# A nanobody against a Streptomyces glycosyl hydrolase

The target was a glycosyl hydrolase from Streptomyces: MSTSHTPNFLLDGLTPADEPSAKAESDIALWDDLFSSLTEHHTPDGKQSFLVIHDGSATWGIPGAPQLIALHITRDLTARTFRIEQADHPTMPFAQLWLVSRGCPPDAIQLPEDQHIEPADALTIRIEDQIRHSGTRYEIKDHYTHDSVPYETWVMVRDSDPSAADLPVRIFLEETDFDAFTYTVREGAFRDGTSANQWLFDRDTPLPEPPEHLVSADRRTRAALARSTTGQSATAASVHAPAAGSAPSPGAPSHRRGGRS

The starting nanobody, numbered sequentially like the target: QVQLQESGGGLVQAGGSLRLSCAASGRTSGIPAMAWFRQTPGKEREFVAAIEWLYGVTLYADSVKGRLTISRGNAKNTVSLQMNVLKPDDTAVYYCAAAVSLSGKTYEYWGQGTQVTVSS

The two are predicted to dock like this:
């Protein structure tokens, strides 16, 4: 049994430069039957590779475990050594962000058009772009992948953007409908981890929208009306000038690849 | 619950091609993973190919890799198995299977099977 997209690590003739890289090489050799490459980028100079890998065994032993591994390989071609840095990720945009923050060109690490589930709406696309371009803004605090009904992944982060100071805990909720062949991503805003966890347990209200989303939607509606009427009629909403201008550092994902360990 | 219906089986000459199809119905949230298995008389059912829809990951038995291709069918909740360069050893009843888990370790729903016969 083997996947259709065996990852291309390009390590032949090289030796690990440190103990973490030697361990990563050994782990890859043990588990590569269940790894599938979702996207790869190899620099033309042969010095770097960026991979997002699906681990087919991720949920076998650890409920809620992330299924994606982001890998960054660097090579010293004179010394003939390599280094591997890797991290588990609960969703594709966080995996892509991790690689981009390590120098991967954003356009080089996109999912190819293929037989996978699609975003259901423009809001999902915007939120995923927001994550991929967030820089250091989000620190992942917790996550869970439901690999059966209901099919969802949630990611809890601390949001260091100044606009989020009153509600600095965010949940990105990915909900999947395999019948429609689509998924949605939504952002919820919470005062702290306790309130976010209570919502996750209760699910008795809609996911609380960030206040800046409500203001942004209203501004877009008023701007569209102003363009159609040639007149600006609006009281501007009073509070939304300081939206996200800079991207703070994302939190480092720290969960190890699960399953077979 | 979930009903699976295979189609496309039949008789074909060695070296020929055949396309199997399977449609799933009866779920409110759909099926995250589907597979093909096959069985010859007197042997245990063997894995052929699987696909999961979240990332489009495919898996193949080594005996069929490069000759058989699993893919999404033309309709939603449909999986296809394109079978090329068929050999007499590919003769079997082919079963569609569906899992409710993305892990793909177990398959809870099964079709009735469709016969594929490859003559030498």
């Amino acid at each position: 049994m083997s996947t259709s997209h065996t990852p291309n690590f390009l390590l032949d003739g090289l030796t690990p430069a440190d103990e973490p890289s030697a361990k990563a090489e050994s782990d890859i050799a043990l588990w590569d039957d269940l790894f599938s490459s979702l996207t790869e980028h190899h620099t033309p100079d042969g010095k770097q590779s960026f991979l997002v890998i699906h681990d087919g065994s991720a949920t076998w032993g650890i409920p809620g475990a992330p299924q994606l591994i982001a890998l960054h390989i660097t090579r010293d071609l004179t010394a003939r050594t390599f280094r591997i840095e890797q991290a588990d990720h609960p969703t594709m945009p966080f995996a892509q962000l991790w690689l981009v923050s390590r120098g991967c060109p954003p356009d080089a690490i996109q999912l190819p058009e293929d037989q996978h589930i699609e975003p259901a709406d423009a809001l999902t696309i915007r939120i995923e772009d927001q994550i991929r371009h967030s820089g250091t803004r989000y620190e992942i605090k917790d996550h869970y992948t439901h690999d059966s009904v209901p099919y969802e992944t949630w990611v809890m982060v601390r949001d260091s953007d100044p606009s989020a100071a009153d509600l600095p805990v965010r949940i990105f909720l990915e909900e999947t409908d395999f019948d429609a062949f689509t998924y949605t991503v939504r952002e919820g805003a919470f005062r702290d981890g306790t309130s976010a966890n209570q919502w996750l347990f209760d699910r008795d209200t809609p996911l609380p929208e960030p206040p800046e989303h409500l203001v942004s939607a209203d501004r877009r509606t008023r701007a569209a009306l102003a363009r159609s009427t040639t007149g600006q009629s609006a009281t501007a909403a009073s509070v939304h000038a300081p939206a996200a201008g800079s991207a703070p550092s994302p939190g480092a994902p720290s969960h190890r690849r699960g399953g077979r360990s | 619950q979930v009903q699976l219906q295979e189609s496309g089986g039949g008789l074909v000459q060695a070296g020929g091609s055949l396309r199997l199809s399977c449609a799933a119905s009866g779920r409110t949230s759909g099926i995250p993973a589907m597979a093909w298995f096959r069985q010859t008389p007197g042997k245990e059912r063997e894995f052929v190919a699987a696909i999961e829809w979240l990332y489009g990951v495919t898996l193949y038995a080594d005996s069929v890799k490069g000759r058989l291709t699993i893919s999404r069918g033309n309709a939603k909740n449909t999986v296809s198995l394109q079978m090329n360069v068929l050999k007499p050893d590919d003769t079997a009843v082919y079963y569609c299977a569906a899992a409710v888990s993305l892990s793909g370790k177990t398959y809870e729903y099964w079709g009735q099977g469709t016969q594929v016969t490859v003559s030498s």

Every structure and binding outcome here came from prediction, and none from measurement.

## CDR2 and CDR3

We began with G56D and L102Y. The binder's G56 had grazed target Q115 and H116, while L102 lay against target D147, bonded backbone to backbone. This variant was predicted to bind much more weakly. The binder shifted, D56 found no steady partner, and Y102 reached target W154, L200 and N197. Perhaps the larger side chains did not fit the original pose.

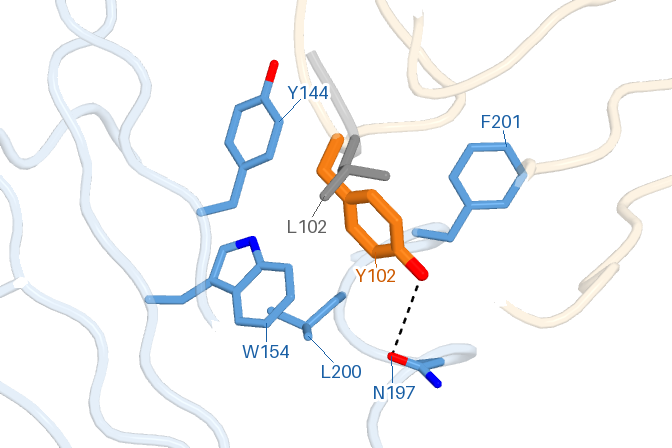
L102Y with target W154, N197 and L200, the old binder laid onto the new pose; in close-ups the old side chain is gray, the new one orange and the target blue. Here and below, any dashes link polar atoms that lie close in one sampled model; only those that persist from model to model count as bonds in the text.

Next came E52D and K105R. E52 had no lasting target contact, and K105 rested on target W60. The pair was predicted to be very harmful. Neither replacement held on to the target, and the pose moved, breaking binder T58's hydrogen bonds to target S4. Both swaps preserved charge, so side-chain length or shape may have mattered.

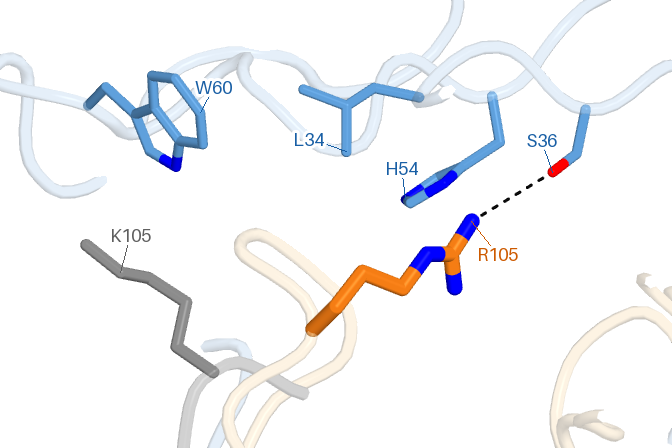
K105R with target L34, H54 and W60.

Then we had L59N and L102I. L59 had covered the target's M1, S2 and T3, and L102 had contacted target D147. Predicted binding was tighter, and this became the best design so far. N59 only brushed target D33, while I102 packed against target H54. Binder P32, W53 and L54 gained contacts with target V149, Q115 and Y151, respectively. That packing may have outweighed the lost grip on the target's N-terminus, though neither swap could be credited alone.

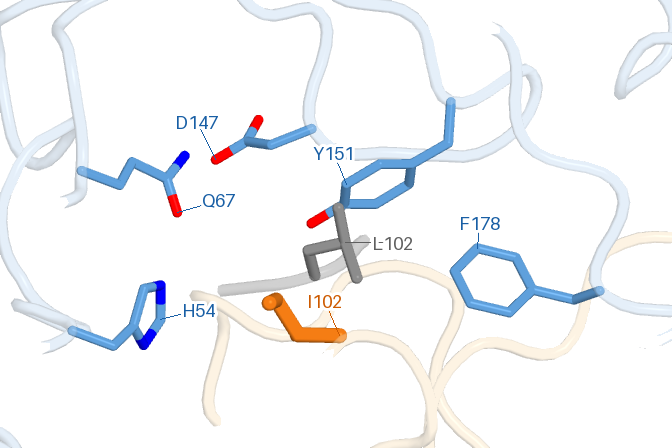
L102I with target H54, D147 and Y151.

## Around target S36 and H54

On that new background came V57T and I102F. V57 had sat against target H5 and S36, and I102 against target H54. Much weaker binding was predicted. T57 kept the same neighbors, and F102 added target D147 and Y151, but binder I51 and W53 left target Q115. The larger ring may have gained local contacts at the expense of CDR2.

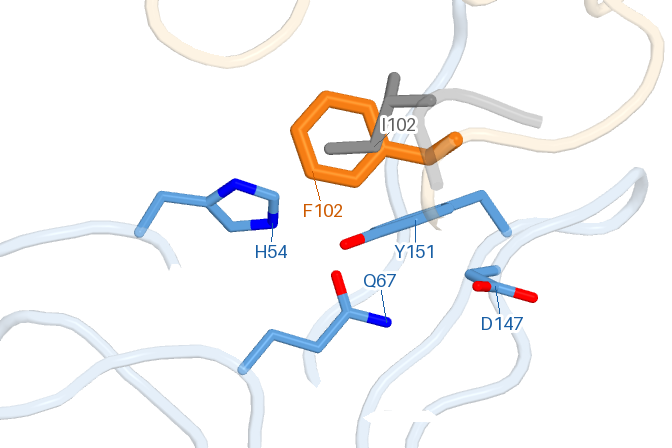
I102F with target H54, D147 and Y151.

V57T appeared again with K105G, removing a lysine that now leaned on target L34. These swaps were also predicted to be very harmful. T57 touched target S36 and H54, G105 held nothing, and binder W53 lost its backbone bond to target I117. Glycine could have removed packing and loosened CDR3.

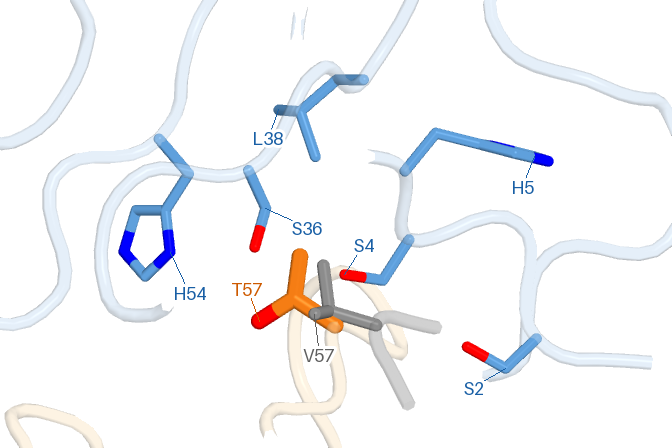
V57T with target H5, S36 and H54.

Another variant combined V57T with I102L, again changing the residues against target H5, S36 and H54. It was predicted to bind far more weakly. T57 stayed put, but L102 only skimmed target H54, Q67 and D147. Threonine trades one of valine's methyls for a hydroxyl, and its repeated poor showing suggested a nonpolar preference at 57, although it never appeared alone.

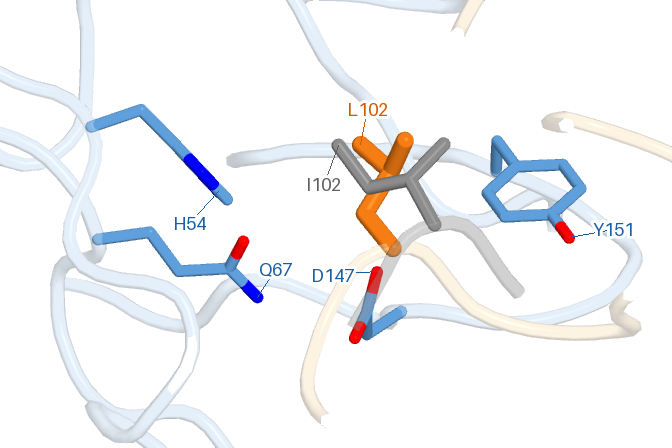
I102L with target H54, Q67 and D147.

Y55R came with I102F. The binder's Y55 had nestled among target L38, H54, L68 and M92, with I102 also on H54. The prediction was for far weaker binding. No reliable pose emerged, so there were no contacts to interpret. Placing a charge in that largely hydrophobic pocket was one plausible cost.

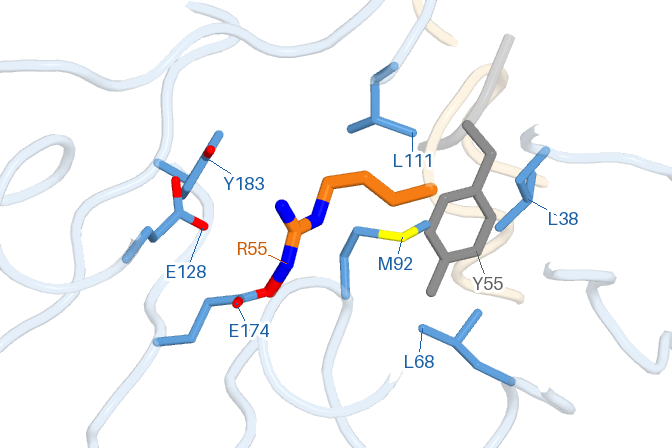
Y55R with target L38, L68 and M92.

## CDR1, CDR3 and the pocket around position 55

Now consider S29G and S103V. S29 had made only glancing contact with target V149 and D179, and S103 hydrogen-bonded to target D147. Together the swaps were predicted to be helpful, and both were carried forward in the new best design so far. The G29 backbone bonded to target D179 and to the backbone of F178, while V103 packed on target G56. Glycine may have let CDR1 approach more closely, with valine adding a nonpolar contact on CDR3.

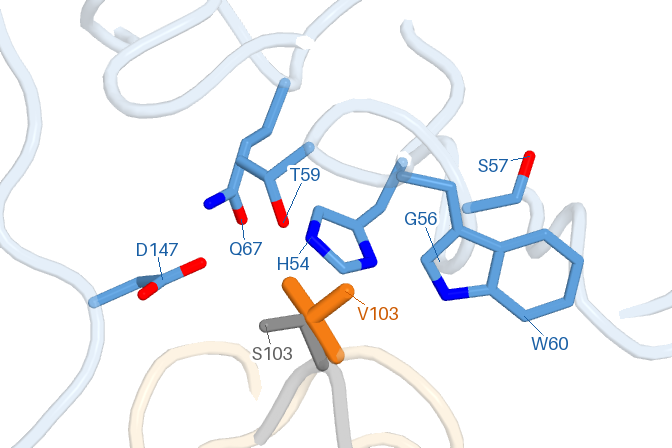
S103V with target G56, W60 and D147.

G30Y and Y55F followed. G30's backbone had bonded to target D179, and Y55 occupied its pocket. This pair was predicted to be severely harmful. The model could not place the binder with confidence. A bulky ring at 30 might have crowded CDR1, but the missing hydroxyl at 55 could also have contributed.

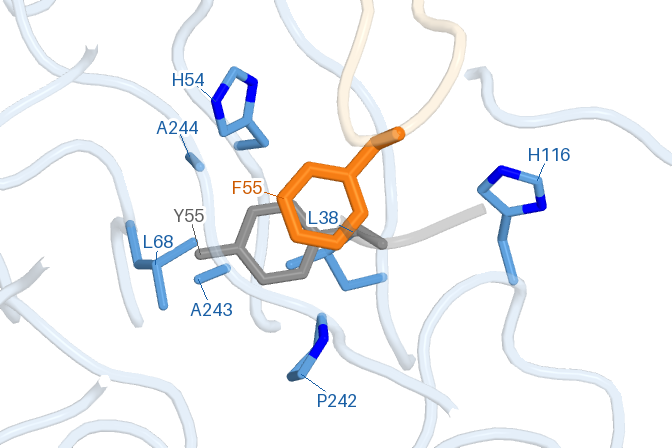
Y55F with target L38, H54 and L68.

In CDR3, S101G and G104A changed residues that hydrogen-bonded to the backbones of target D147 and G56, respectively. The variant was predicted to bind more weakly. G101 barely reached target D147 and S148, and A104's backbone bonded to D147. Binder Y55 also lost target M92. Moving the glycine may have reshaped the loop and tilted the binder.

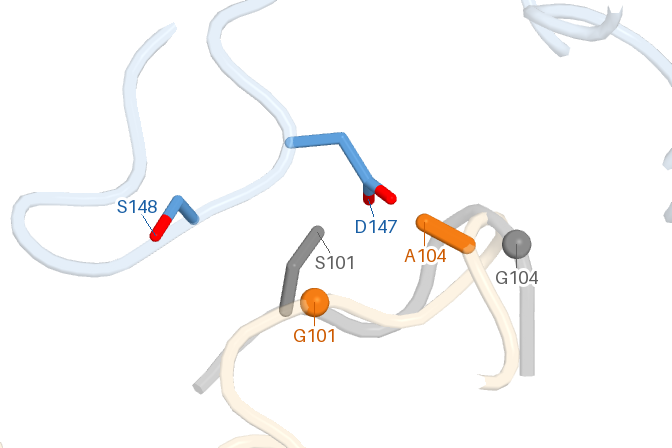
G104A and S101G with target D147 and S148, the old binder laid onto the new pose.

Y55F was then paired with T28A. T28 had only brushed target V149 and D179, whereas Y55 was well packed in its pocket. Predicted binding weakened. A28 remained just as peripheral, and F55 kept target L38, H54 and L68 but lost M92. That pointed to tyrosine's hydroxyl helping to fill the pocket, without excluding an effect of T28A.

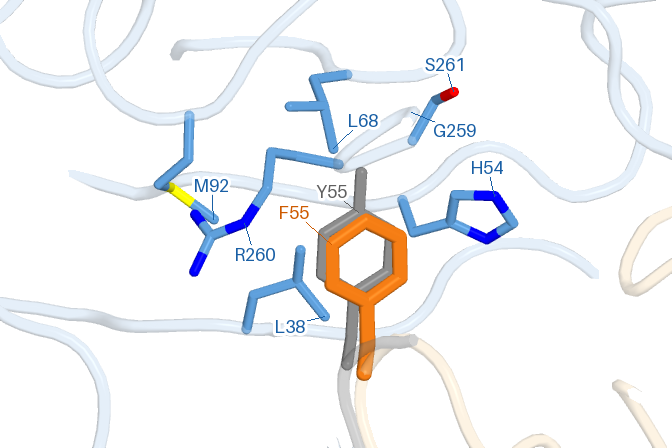
Y55F with target L38, H54, L68 and M92.

The same pocket swap, Y55F, also accompanied K105D. By now K105 formed a salt bridge with target D33 as well as touching L34. The combination was predicted to be strongly harmful. F55 again missed target M92, D105 had no stable contact, and the shifted pose broke binder W53's bond to target I117. An aspartate near target D33 would probably have been repelled.

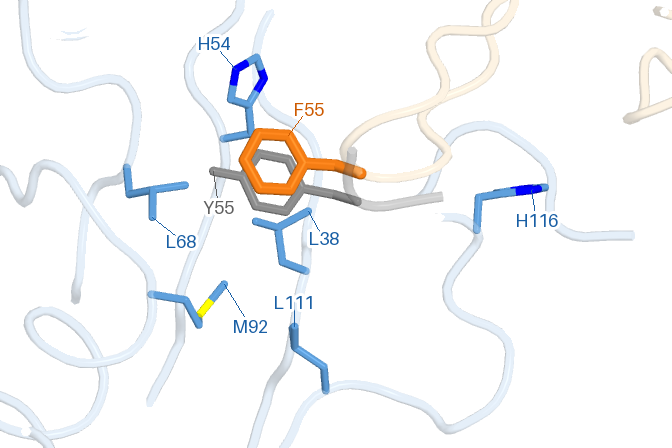
Y55F with target L38, L68, M92 and H116.

Over in CDR1 came R27E and I31F. R27 had bonded to the backbone of target V149, and I31 had scarcely touched target F178. These swaps were predicted to be harmless, with binding about unchanged, and were not kept. E27 merely grazed V149, and F31 stayed marginal. Several CDR3 contacts also disappeared, so the contacts did not explain the even result.

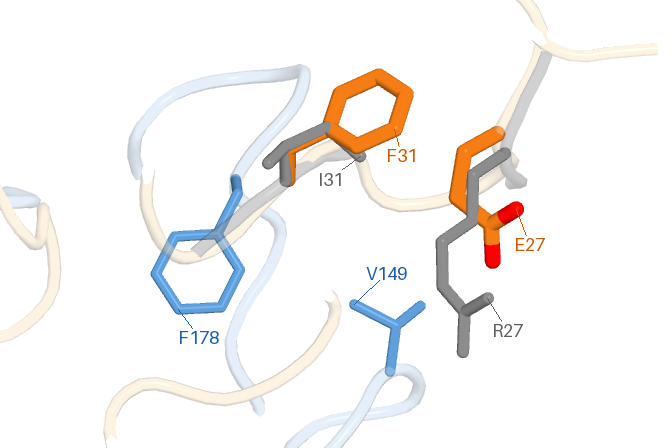
R27E and I31F with target V149 and F178.

I31W and Y55L changed that marginal neighbor of target F178 together with the pocket tyrosine. Binding was predicted to be much weaker. W31 still hardly touched F178, while L55 retained only target L38 and H54, and binder W53 and L54 lost target I117. Leucine was probably too small to fill the pocket.

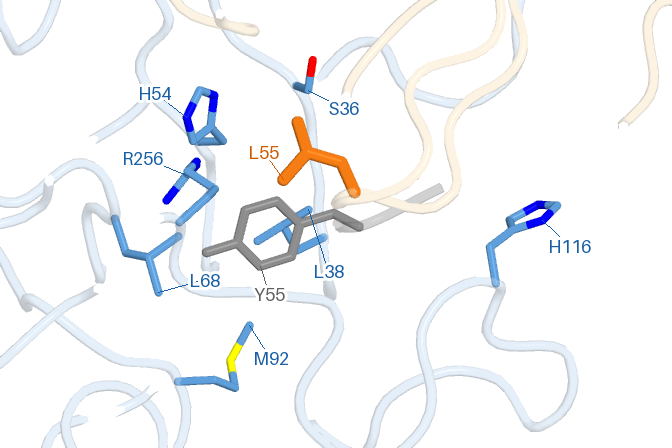
Y55L with target L38, H54, L68 and M92.

G30I and I102L altered the glycine bonded to target D179 and the isoleucine resting on target H54. The swaps were predicted to be harmful. I30 packed on target V149, and L102 turned to target D147 and Y151, while binder G29 lost its backbone bond to target F178. As with tyrosine, a side chain at 30 may have obstructed CDR1's close approach.

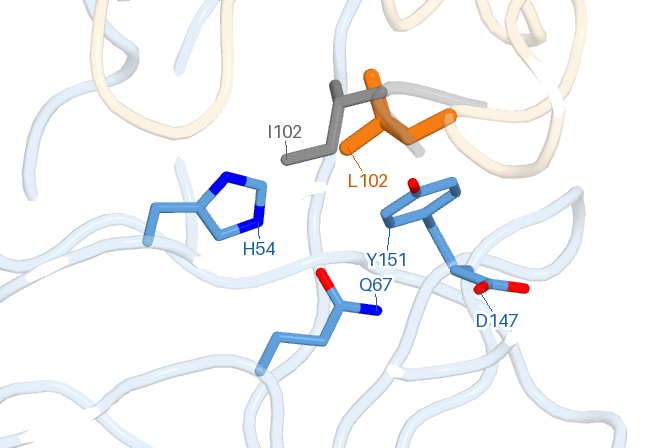
I102L with target H54, D147 and Y151.

## The whole interface

The best design overall carried S29G, L59N, L102I and S103V. It had a confidently modelled interface and was predicted to bind far more tightly than the starting nanobody.

Its sequence was: QVQLQESGGGLVQAGGSLRLSCAASGRTGGIPAMAWFRQTPGKEREFVAAIEWLYGVTNYADSVKGRLTISRGNAKNTVSLQMNVLKPDDTAVYYCAAAVSIVGKTYEYWGQGTQVTVSS

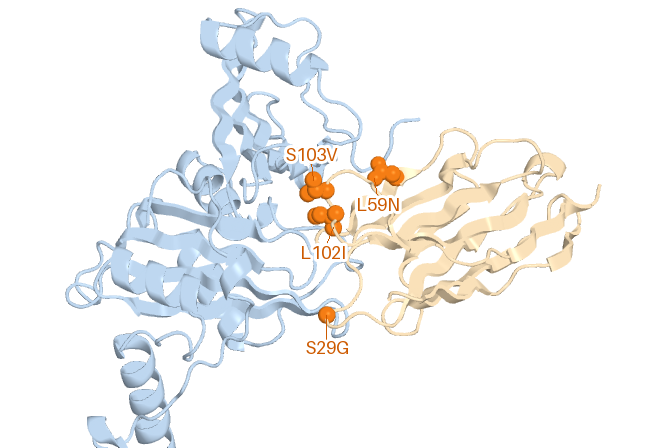
The final complex, with the target pale blue, the binder pale orange and the side chains that differ from the start as orange spheres.

So what did this target want? Since the swaps came in pairs, each preference was an inference. The predictions favored tyrosine at binder position 55, filling the pocket of target L38, H54, L68 and M92. Nearby, the binder's large hydrophobic W53 and L54, never varied, covered target F178 and held I117.

In CDR1, they favored glycines at 29 and 30, with their backbones close to target F178 and D179. Elsewhere they favored branched nonpolar residues: V57 on target H5 and S36, I102 on target H54, and V103 on target G56. Binder S101 and G104 supplied hydrogen bonds to the target's backbone, and K105 complemented target D33.

The predictions argued against bulk at 30, smaller or charged residues at 55, threonine at 57, aromatics or leucine at 102, and replacing the lysine at 105.